The target was subunit C of the Na(+)-translocating NADH-quinone reductase from Pseudomonas, or possibly one domain of it. Its binding site was a mostly helical surface with adjoining loops, and the binder was a 126-residue nanobody. All structures and changes in binding described here came from computation rather than measurement.

The target sequence was: MTDVHGLVAGSVPAEQFDLLLEGTDIRGVKVSAALKLHLVNGLTPKEACEQTGADRSQFSLRLKSIRIVNDRVARLVKFYAIA

The starting nanobody sequence was: QVQLVESGGGSVQAGGSLRLSCAASGNISSFNLIGWFRQAPGKEREGVAALYIEVGYPYYADSVKGRFTVSLDNAKNTVYLQMNSLKPEDTALYYCAASKNKGVSSSLSEEDYDYWGQGTQVTVSA

The two are predicted to dock like this:
């Protein structure tokens, strides 16, 4: 069963993160860096925001945006998969 | 066993520059985090700078921000610490350290680093 919760902190390859970010309207440098540190490097939301200066409420909002894009991509995989 | 070897230490006058190198015997891309620490006489060892290897994101202690730059040369398997505008307060033994832990809550905390070099001395005269 696929993981319907999507992205596990620390387990997301940087290339996957970059592609997911492109599917959002997120443009803030600090919040983008914080999201990347969280999903790619495994920092907690608190630590990622502290290290980047990102706003914690914006981080939470934008993390949901990333997860929505990821869910949409996961549902699309069957149309691009090669047997 | 992974070994970290620092080099580039020495003596310099205040306002000068030095570049420290941290060469890894294994694949440096296998680490989540590379950090630089320093210990001045009579003081506790403190984190100076860190680099999240996969994403290339640096983090700096407030005392060195704007003066020090950490960077990676993946081809040479080496992390650098460029130290500019050096002050006598920067005099210390500088250590390279590494972590594979993806749950690190702070990049400048010694307890999150499992691999340590032996240190290189930096001396900044007034």
């Amino acid at each position: 069963m696929t993981d319907v919760h999507g992205l596990v902190a620390g387990s997301v390859p940087a290339e996957q993160f970059d592609l997911l970010l492109e599917g959002t309207d997120i443009r803030g440098v600090k919040v983008s860096a914080a999201l990347k540190l969280h999903l790619v490097n495994g920092l907690t939301p608190k630590e990622a925001c502290e290290q980047t200066g990102a706003d914690r409420s914006q981080f939470s909002l934008r993390l949901k945006s990333i997860r929505i894009v990821n869910d949409r991509v996961a549902r699309l995989v069957k149309f691009y998969a090669i047997a | 066993q992974v070994q970290l070897v620092e080099s580039g230490g020495g003596s310099v006058q205040a306002g000068g520059s030095l570049r420290l190198s941290c060469a890894a015997s294994g694949n440096i891309s296998s680490f989540n985090l590379i950090g630089w620490f320093r210990q001045a006489p009579g003081k506790e060892r403190e984190g100076v700078a860190a680099l999240y290897i996969e994403v290339g994101y640096p983090y700096y202690a407030d005392s060195v921000k704007g003066r020090f730059t950490v960077s990676l040369d993946n081809a040479k398997n080496t992390v650098y610490l460029q130290m500019n505008s050096l002050k006598p307060e920067d005099t210390a033994l500088y250590y390279c350290a590494a972590s594979k832990n993806k749950g690190v809550s702070s990049s400048l905390s010694e307890e999150d680093y499992d691999y340590w070099g032996q240190g290189t001395q930096v001396t900044v005269s007034a």

Residues are numbered sequentially along each chain, not by an antibody scheme. In the starting model, the binder's CDR2 lay across the target helix bearing Ala33, Lys36, Leu37, Val40 and Asn41, and also reached Ala14, Leu43, Gln51 and Thr52. CDR1 met Asn41, while CDR3 met Gly10, Val40, Asn41 and Gln51. Each candidate was made from, and compared with, the best design up to that point, termed the reference.

With V55S, the binder was predicted to bind about as well as the reference, which was retained. Val55 in CDR2 had rested against the target's Lys36, Val40 and Asn41. Serine kept the Lys36 contact and hydrogen-bonded to Asn41, so a polar gain may have offset the lost packing.

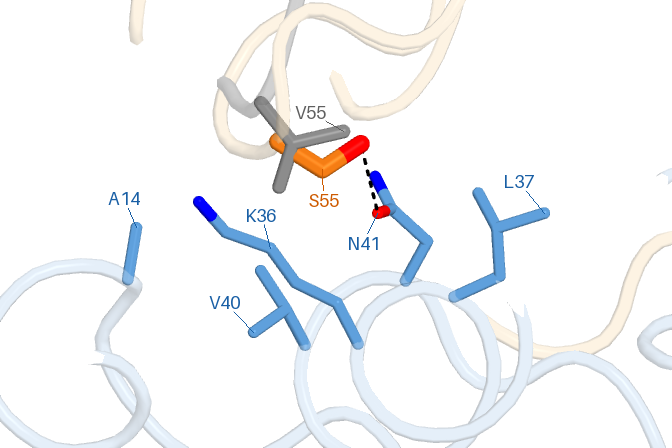
V55S beside target Ala14, Lys36, Leu37, Val40 and Asn41, with the old side chain gray, the new one orange and target residues blue. Each close-up shows one of several predicted models, with close polar atoms joined by dashes; the discussion ignores those that don't recur across predictions.

For K102G/V104A, predicted binding was far weaker, and the candidate could not be placed reliably. Lys102 in CDR3 had hydrogen-bonded to the target backbone at Gly10 and Val40 and lain against Asn41, whereas Val104 only grazed Leu43. Losing the lysine was the likelier cause, although this pair could not establish that.

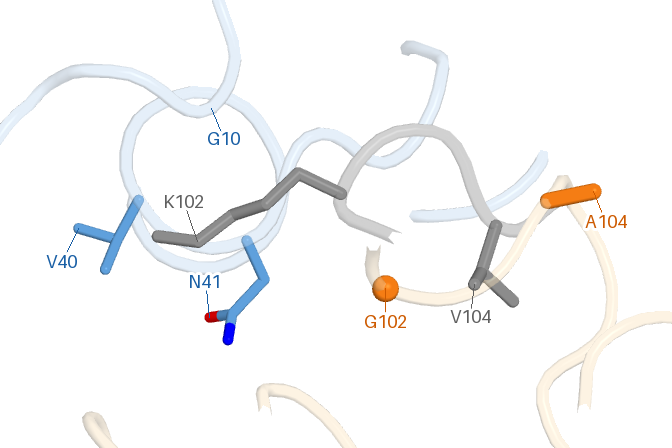
K102G/V104A laid onto the reference pose, with target Gly10, Val40 and Asn41.

The modeling suggested that V55I/Y57R greatly loosened binding, leaving no dependable pose. Tyr57 in CDR2 had covered the target's Ala33, Leu37 and Thr52, a largely nonpolar patch that would poorly accommodate a charged arginine. The bulkier isoleucine might also have crowded the helix.

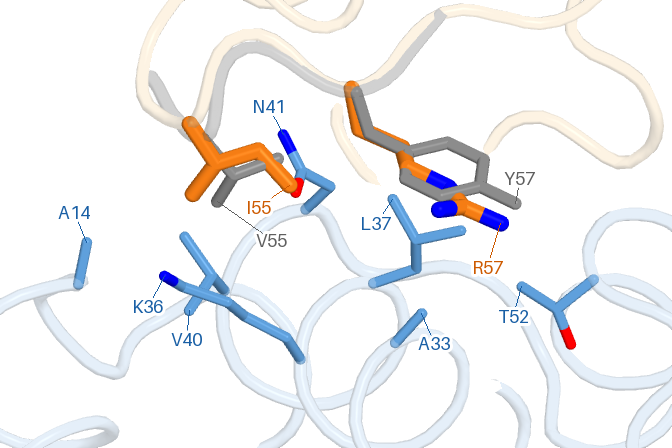
V55I/Y57R laid onto the reference pose, with target Ala14, Ala33, Lys36, Leu37, Val40, Asn41 and Thr52.

Between D112S and the reference, the predicted advantage went to the reference. Asp112 in CDR3 had no lasting contact with the target, yet the candidate's placement became uncertain. The contacts did not explain this, though the aspartate may have supported the loop's shape.

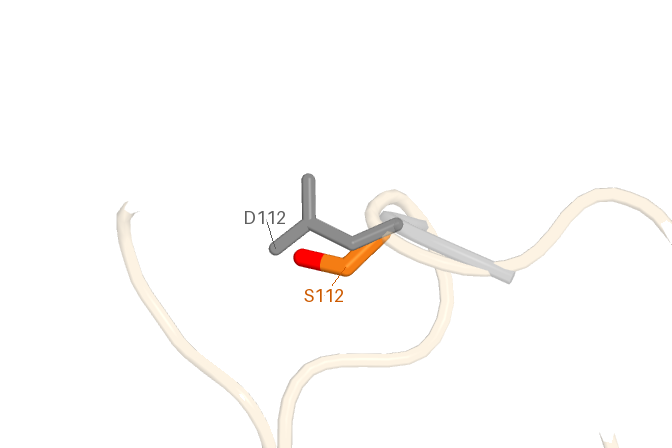
D112S, with no target residue close enough to be drawn.

When K102N/G103S was introduced, the binder was expected to bind far less well, and no trustworthy pose emerged. Asparagine is probably too short to reproduce the bonds from Lys102 to the target's Gly10 and Val40. Replacing Gly103, which skimmed the target's Gly42, could also have restricted the loop.

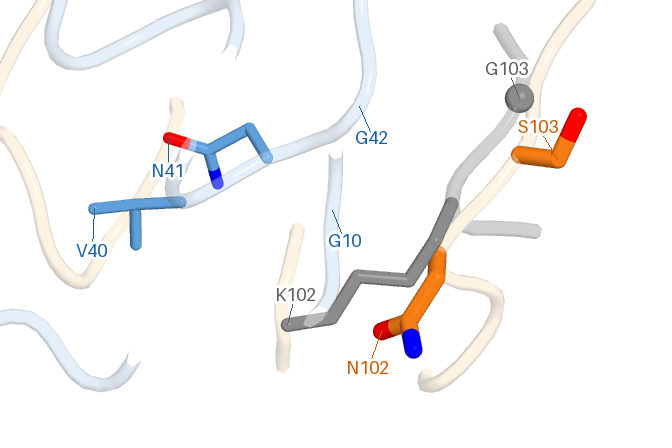
K102N/G103S, with target Gly10, Val40, Asn41 and Gly42.

As for S107P, predicted binding was tighter, and this candidate became the reference. Ser107 in CDR3 had hydrogen-bonded to the target's Gln51, which proline merely brushed. Elsewhere, the binder's Gly103 backbone gained a bond to Asn41, Ser105 settled against Glu47, and Val55 shifted from Asn41 to Leu37, while Asn32 lost a bond to Asn41. Proline restricts the backbone and may have held CDR3 in a shape worth more than the lost bonds.

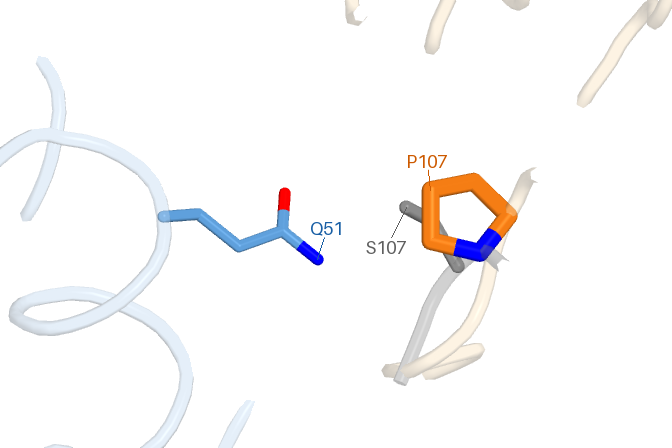
S107P, with target Gln51.

The modeled complex indicated that E54G weakened binding greatly. Glu54 in CDR2 had hydrogen-bonded to the backbone of the target's Ala14 and packed against Ala14 and Val40. Glycine offered a backbone bond to Lys36 instead. The binder's Asn32 and Ile53 gained bonds to Asn41, but Gly103 lost its own and Val55 left Val40. With valine beside it, glycine apparently could not make up for the missing side chain.

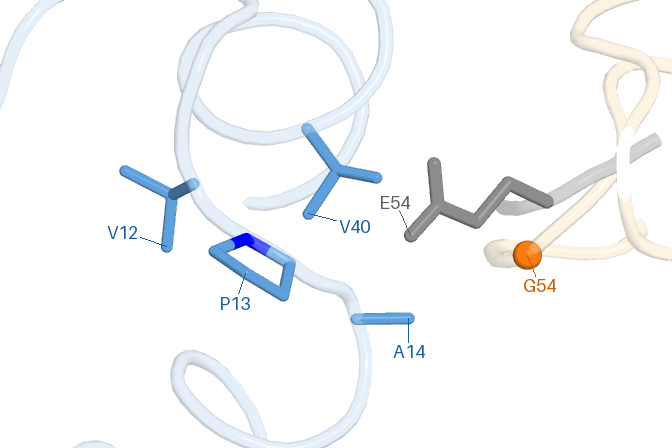
E54G, with target Val12, Pro13, Ala14 and Val40.

Set against F31I, the reference held the predicted advantage. Neither residue at this CDR1 position touched the target consistently. The binder's Tyr52 and Gly103 nevertheless lost contacts with Asn41, and Val55 with Leu37, while the Lys102 backbone gained a bond to Asn41. The phenylalanine may have helped position the loops indirectly.

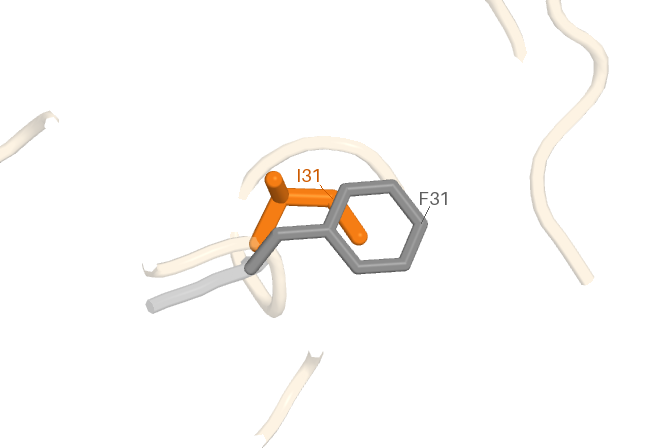
F31I, with no target residue close enough to be drawn.

When V55S was made on the Pro107 reference, the binder was predicted to bind less well. Serine again touched the target's Lys36 and bonded to Asn41, but it now gave up packing against both Leu37 and Val40. The binder's Asn32 regained a bond to Asn41 as Gly103 lost one. An exchange that had been neutral earlier seemed to cost more in this setting.

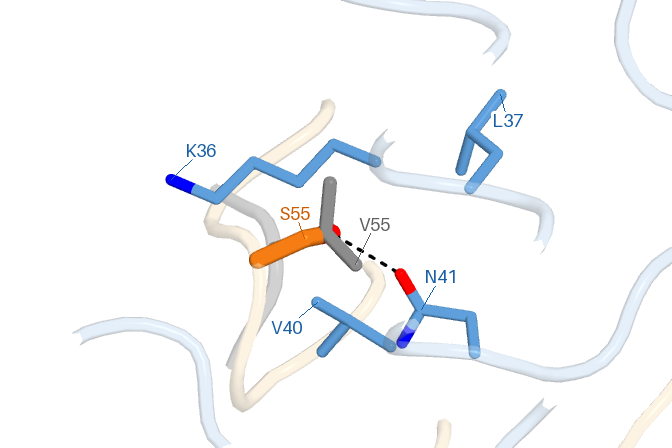
V55S, with target Lys36, Leu37, Val40 and Asn41.

For E54G/V55S, predicted binding was tighter, and the pair was carried forward with Pro107 as the new reference. Gly54 only grazed the target's Ala14, Lys36 and Val40, while Ser55 touched Lys36 and bonded to Asn41. The binder's Asn32 and Ile53 backbone also gained bonds to Asn41, although Gly103 lost its bond to that side chain.

Each mutation alone had been unfavorable on the same reference, so the benefit belonged to the combination. A flexible glycine next to a small polar residue may have let CDR2 settle around the Asn41 amide, which can both donate and accept hydrogen bonds.

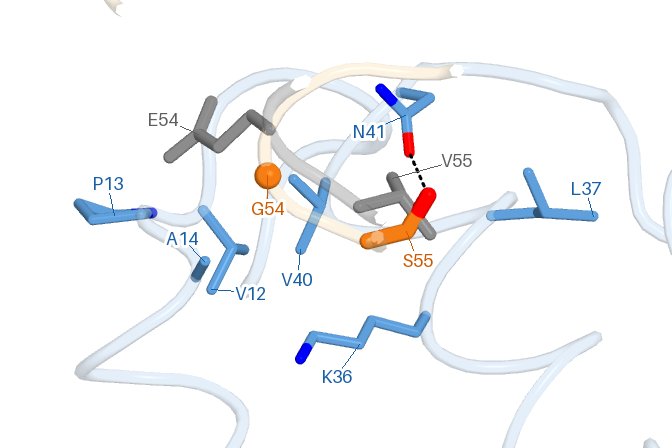
E54G/V55S, with target Val12, Pro13, Ala14, Lys36, Leu37, Val40 and Asn41.

The modeling suggested that F31I/I34V left binding about unchanged, so the reference stood. Neither CDR1 position engaged the target steadily before or after, and the binder lost only the packing of Lys102 against Asn41. The contacts did not reveal whether Val34 or the altered CDR2 made Ile31 tolerable here.

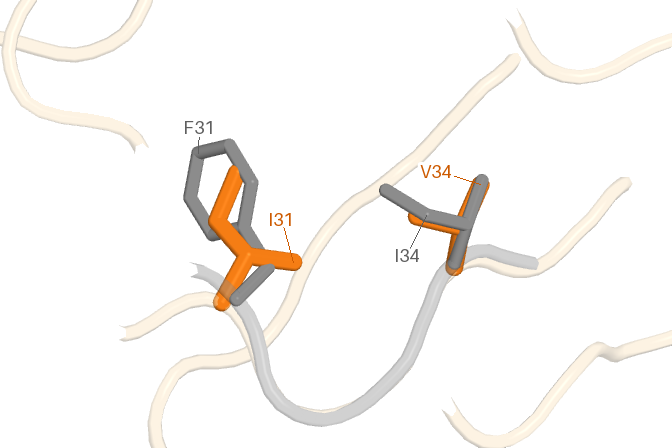
F31I/I34V, with no target residue close enough to be drawn.

Between G54S/G103N and the reference, the prediction favored the reference by a wide margin, and the candidate had no reliable pose. Gly54 had lain close to the target's Ala14, Lys36 and Val40, and Gly103 had formed a backbone-to-backbone bond with Asn41. A side chain at either position might have obstructed this close approach.

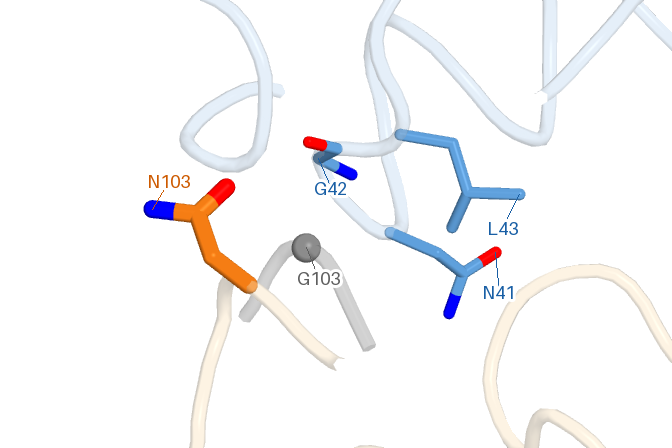
G103N from the G54S/G103N candidate, laid onto the reference pose, with target Asn41, Gly42 and Leu43.

With Y52H, the binder was expected to bind less well. Tyr52 in CDR2 had spanned the target's Leu37, Asn41, Leu43 and Gln51 and hydrogen-bonded to Gln51. Histidine reached only Leu37 and Asn41, and the binder's Lys102 stopped packing against Asn41. New bonds from Tyr59 to Gln51 and from Asn32 to the Asn41 backbone apparently did not compensate for the smaller ring.

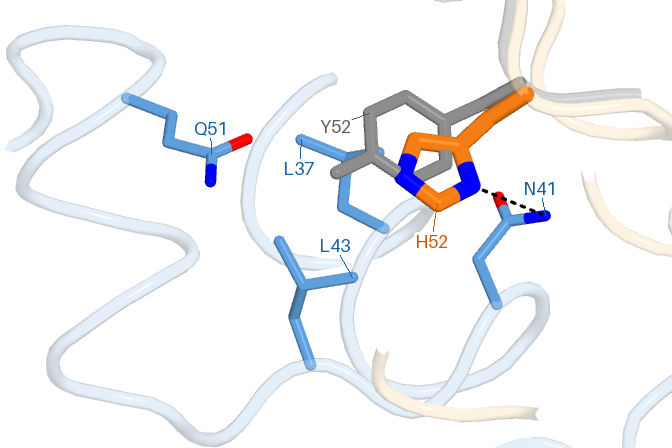
Y52H, with target Leu37, Asn41, Leu43 and Gln51.

In the case of S106R, predicted binding roughly matched that of the reference, which was kept. Neither serine nor arginine at this CDR3 position made a persistent target contact, consistent with a side chain facing solvent.

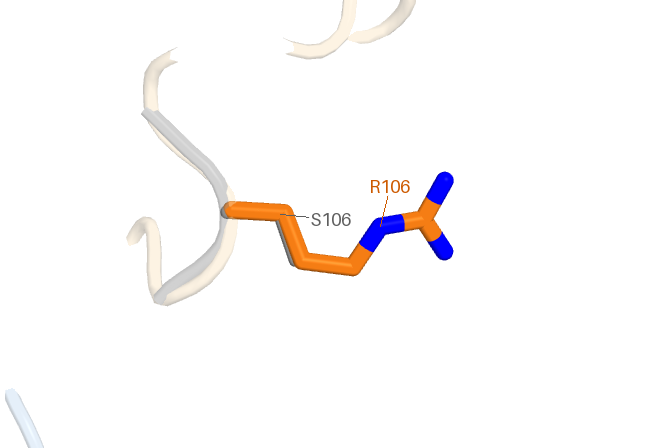
S106R, with no target residue close enough to be drawn.

The modeled complex indicated that N101R/S106R made little difference to binding, and it was not adopted. Both CDR3 positions stayed clear of the target, although the binder's Asn32 gained a bond to the Asn41 backbone. The added positive charge seemed to find no partner.

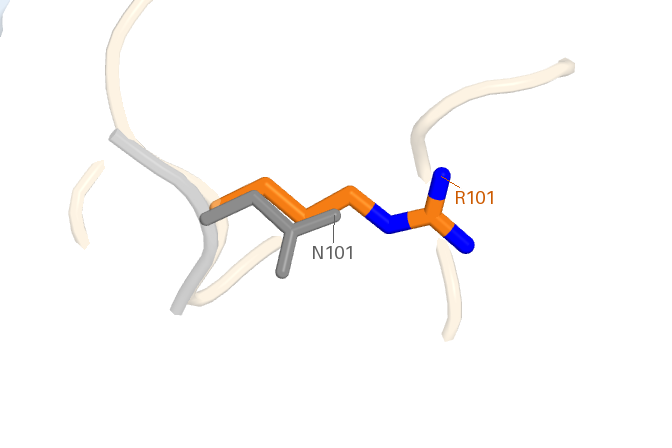
N101R from the N101R/S106R candidate, with no target residue close enough to be drawn.

Compared with K102Y, the reference had a large predicted advantage, and the candidate could not be placed with confidence. This mutation isolated Lys102, which had bonded to the target backbone at Gly10 and Val40 and packed against Gly10 and Asn41. A flexible chain ending in a charged amine suits exposed backbone carbonyls, and a rigid ring probably could not reach them in the same way.

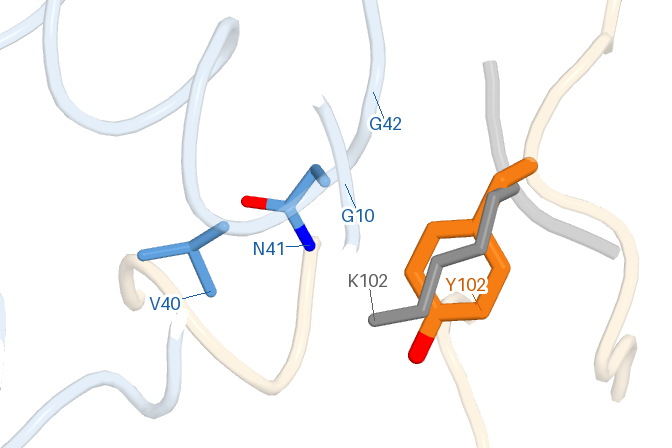
K102Y laid onto the reference pose, with target Gly10, Val40, Asn41 and Gly42.

Once N32L/Y59F was made, the binder was predicted to bind far less well. Asn32 in CDR1 had bonded to the target's Asn41 through both side chain and backbone, whereas leucine only rested against it. Phe59 in CDR2 preserved the tyrosine's packing on Gln51. The binder's Val104 gained a backbone bond to Gln51, but Tyr52 and Tyr57 lost contacts there, and Lys102 lost its bond to Gly10. The missing amide was a plausible cause, although the mutations were not separated.

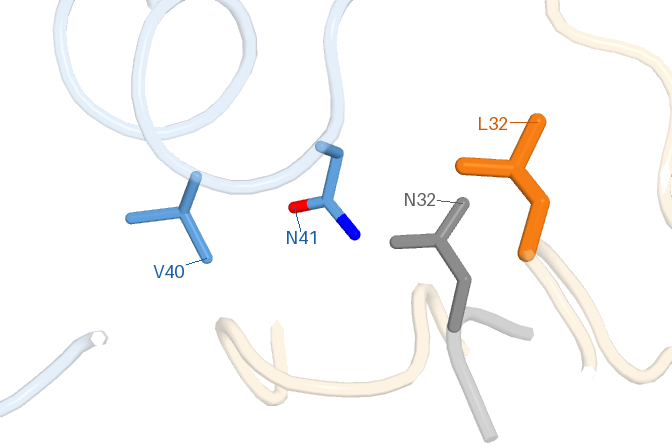
N32L from the N32L/Y59F candidate, with target Val40 and Asn41.

For N32F, predicted binding was weaker. Phenylalanine likewise touched the target's Asn41 without bonding to it. The binder's Pro107 now packed against Gln51, but Lys102 lost its bonds to Gly10 and Val40. Both nonpolar replacements thus suggested that Asn32 served as a partner for Asn41 and helped keep Lys102 in position.

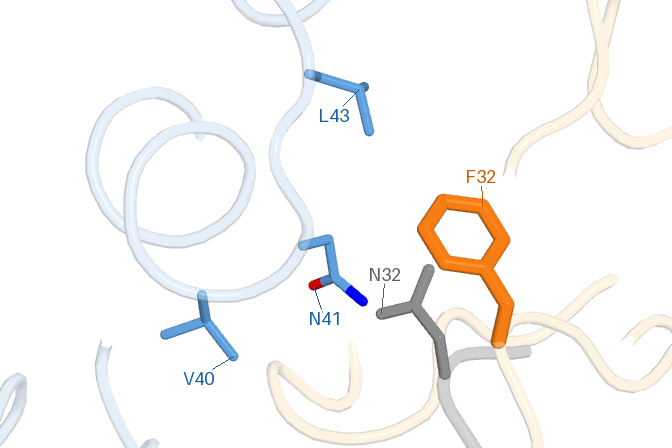
N32F, with target Val40, Asn41 and Leu43.

The best design overall carried E54G/V55S/S107P. It was predicted to bind far better than the starting nanobody, with a confidently modeled interface.

Its sequence was: QVQLVESGGGSVQAGGSLRLSCAASGNISSFNLIGWFRQAPGKEREGVAALYIGSGYPYYADSVKGRFTVSLDNAKNTVYLQMNSLKPEDTALYYCAASKNKGVSSPLSEEDYDYWGQGTQVTVSA

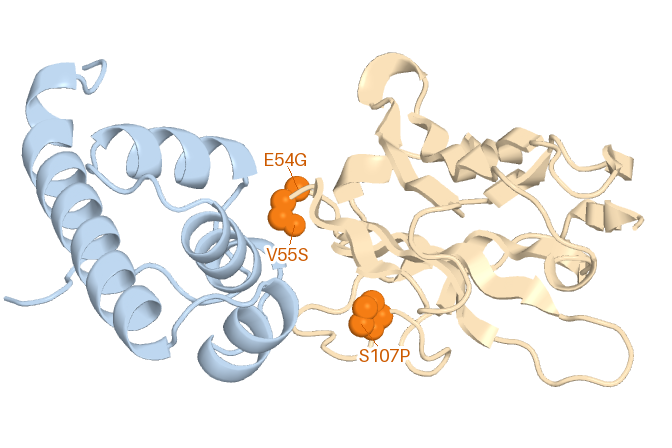
The final complex, with the target pale blue, the binder pale orange and side chains that differ from the start shown as orange spheres.

Taken together, the predictions favored a binder that surrounded the target's Asn41 with hydrogen-bonding partners: the side chains of Asn32 and Ser55 and the backbones of Ile53 and Gly103. They favored lysine at binder position 102 for the target backbone at Gly10 and Val40, and tyrosine at 52 to span Leu37, Leu43 and Gln51. The binder's Tyr57 covered Ala33, Leu37 and Thr52, Tyr59 met Gln51, and Ser105 bonded to Glu47 and Gln51, although none of these was tested alone. Proline was preferred at 107, and glycine at 54 only together with serine at 55.

The predictions disfavored replacing Lys102, placing a nonpolar residue at 32, shrinking Tyr52 to histidine, and exchanging Asp112 for serine despite its lack of steady contact. Paired mutations that included arginine at 57 or a side chain at 103 also fared poorly, while arginines at 101 and 106 offered no predicted benefit.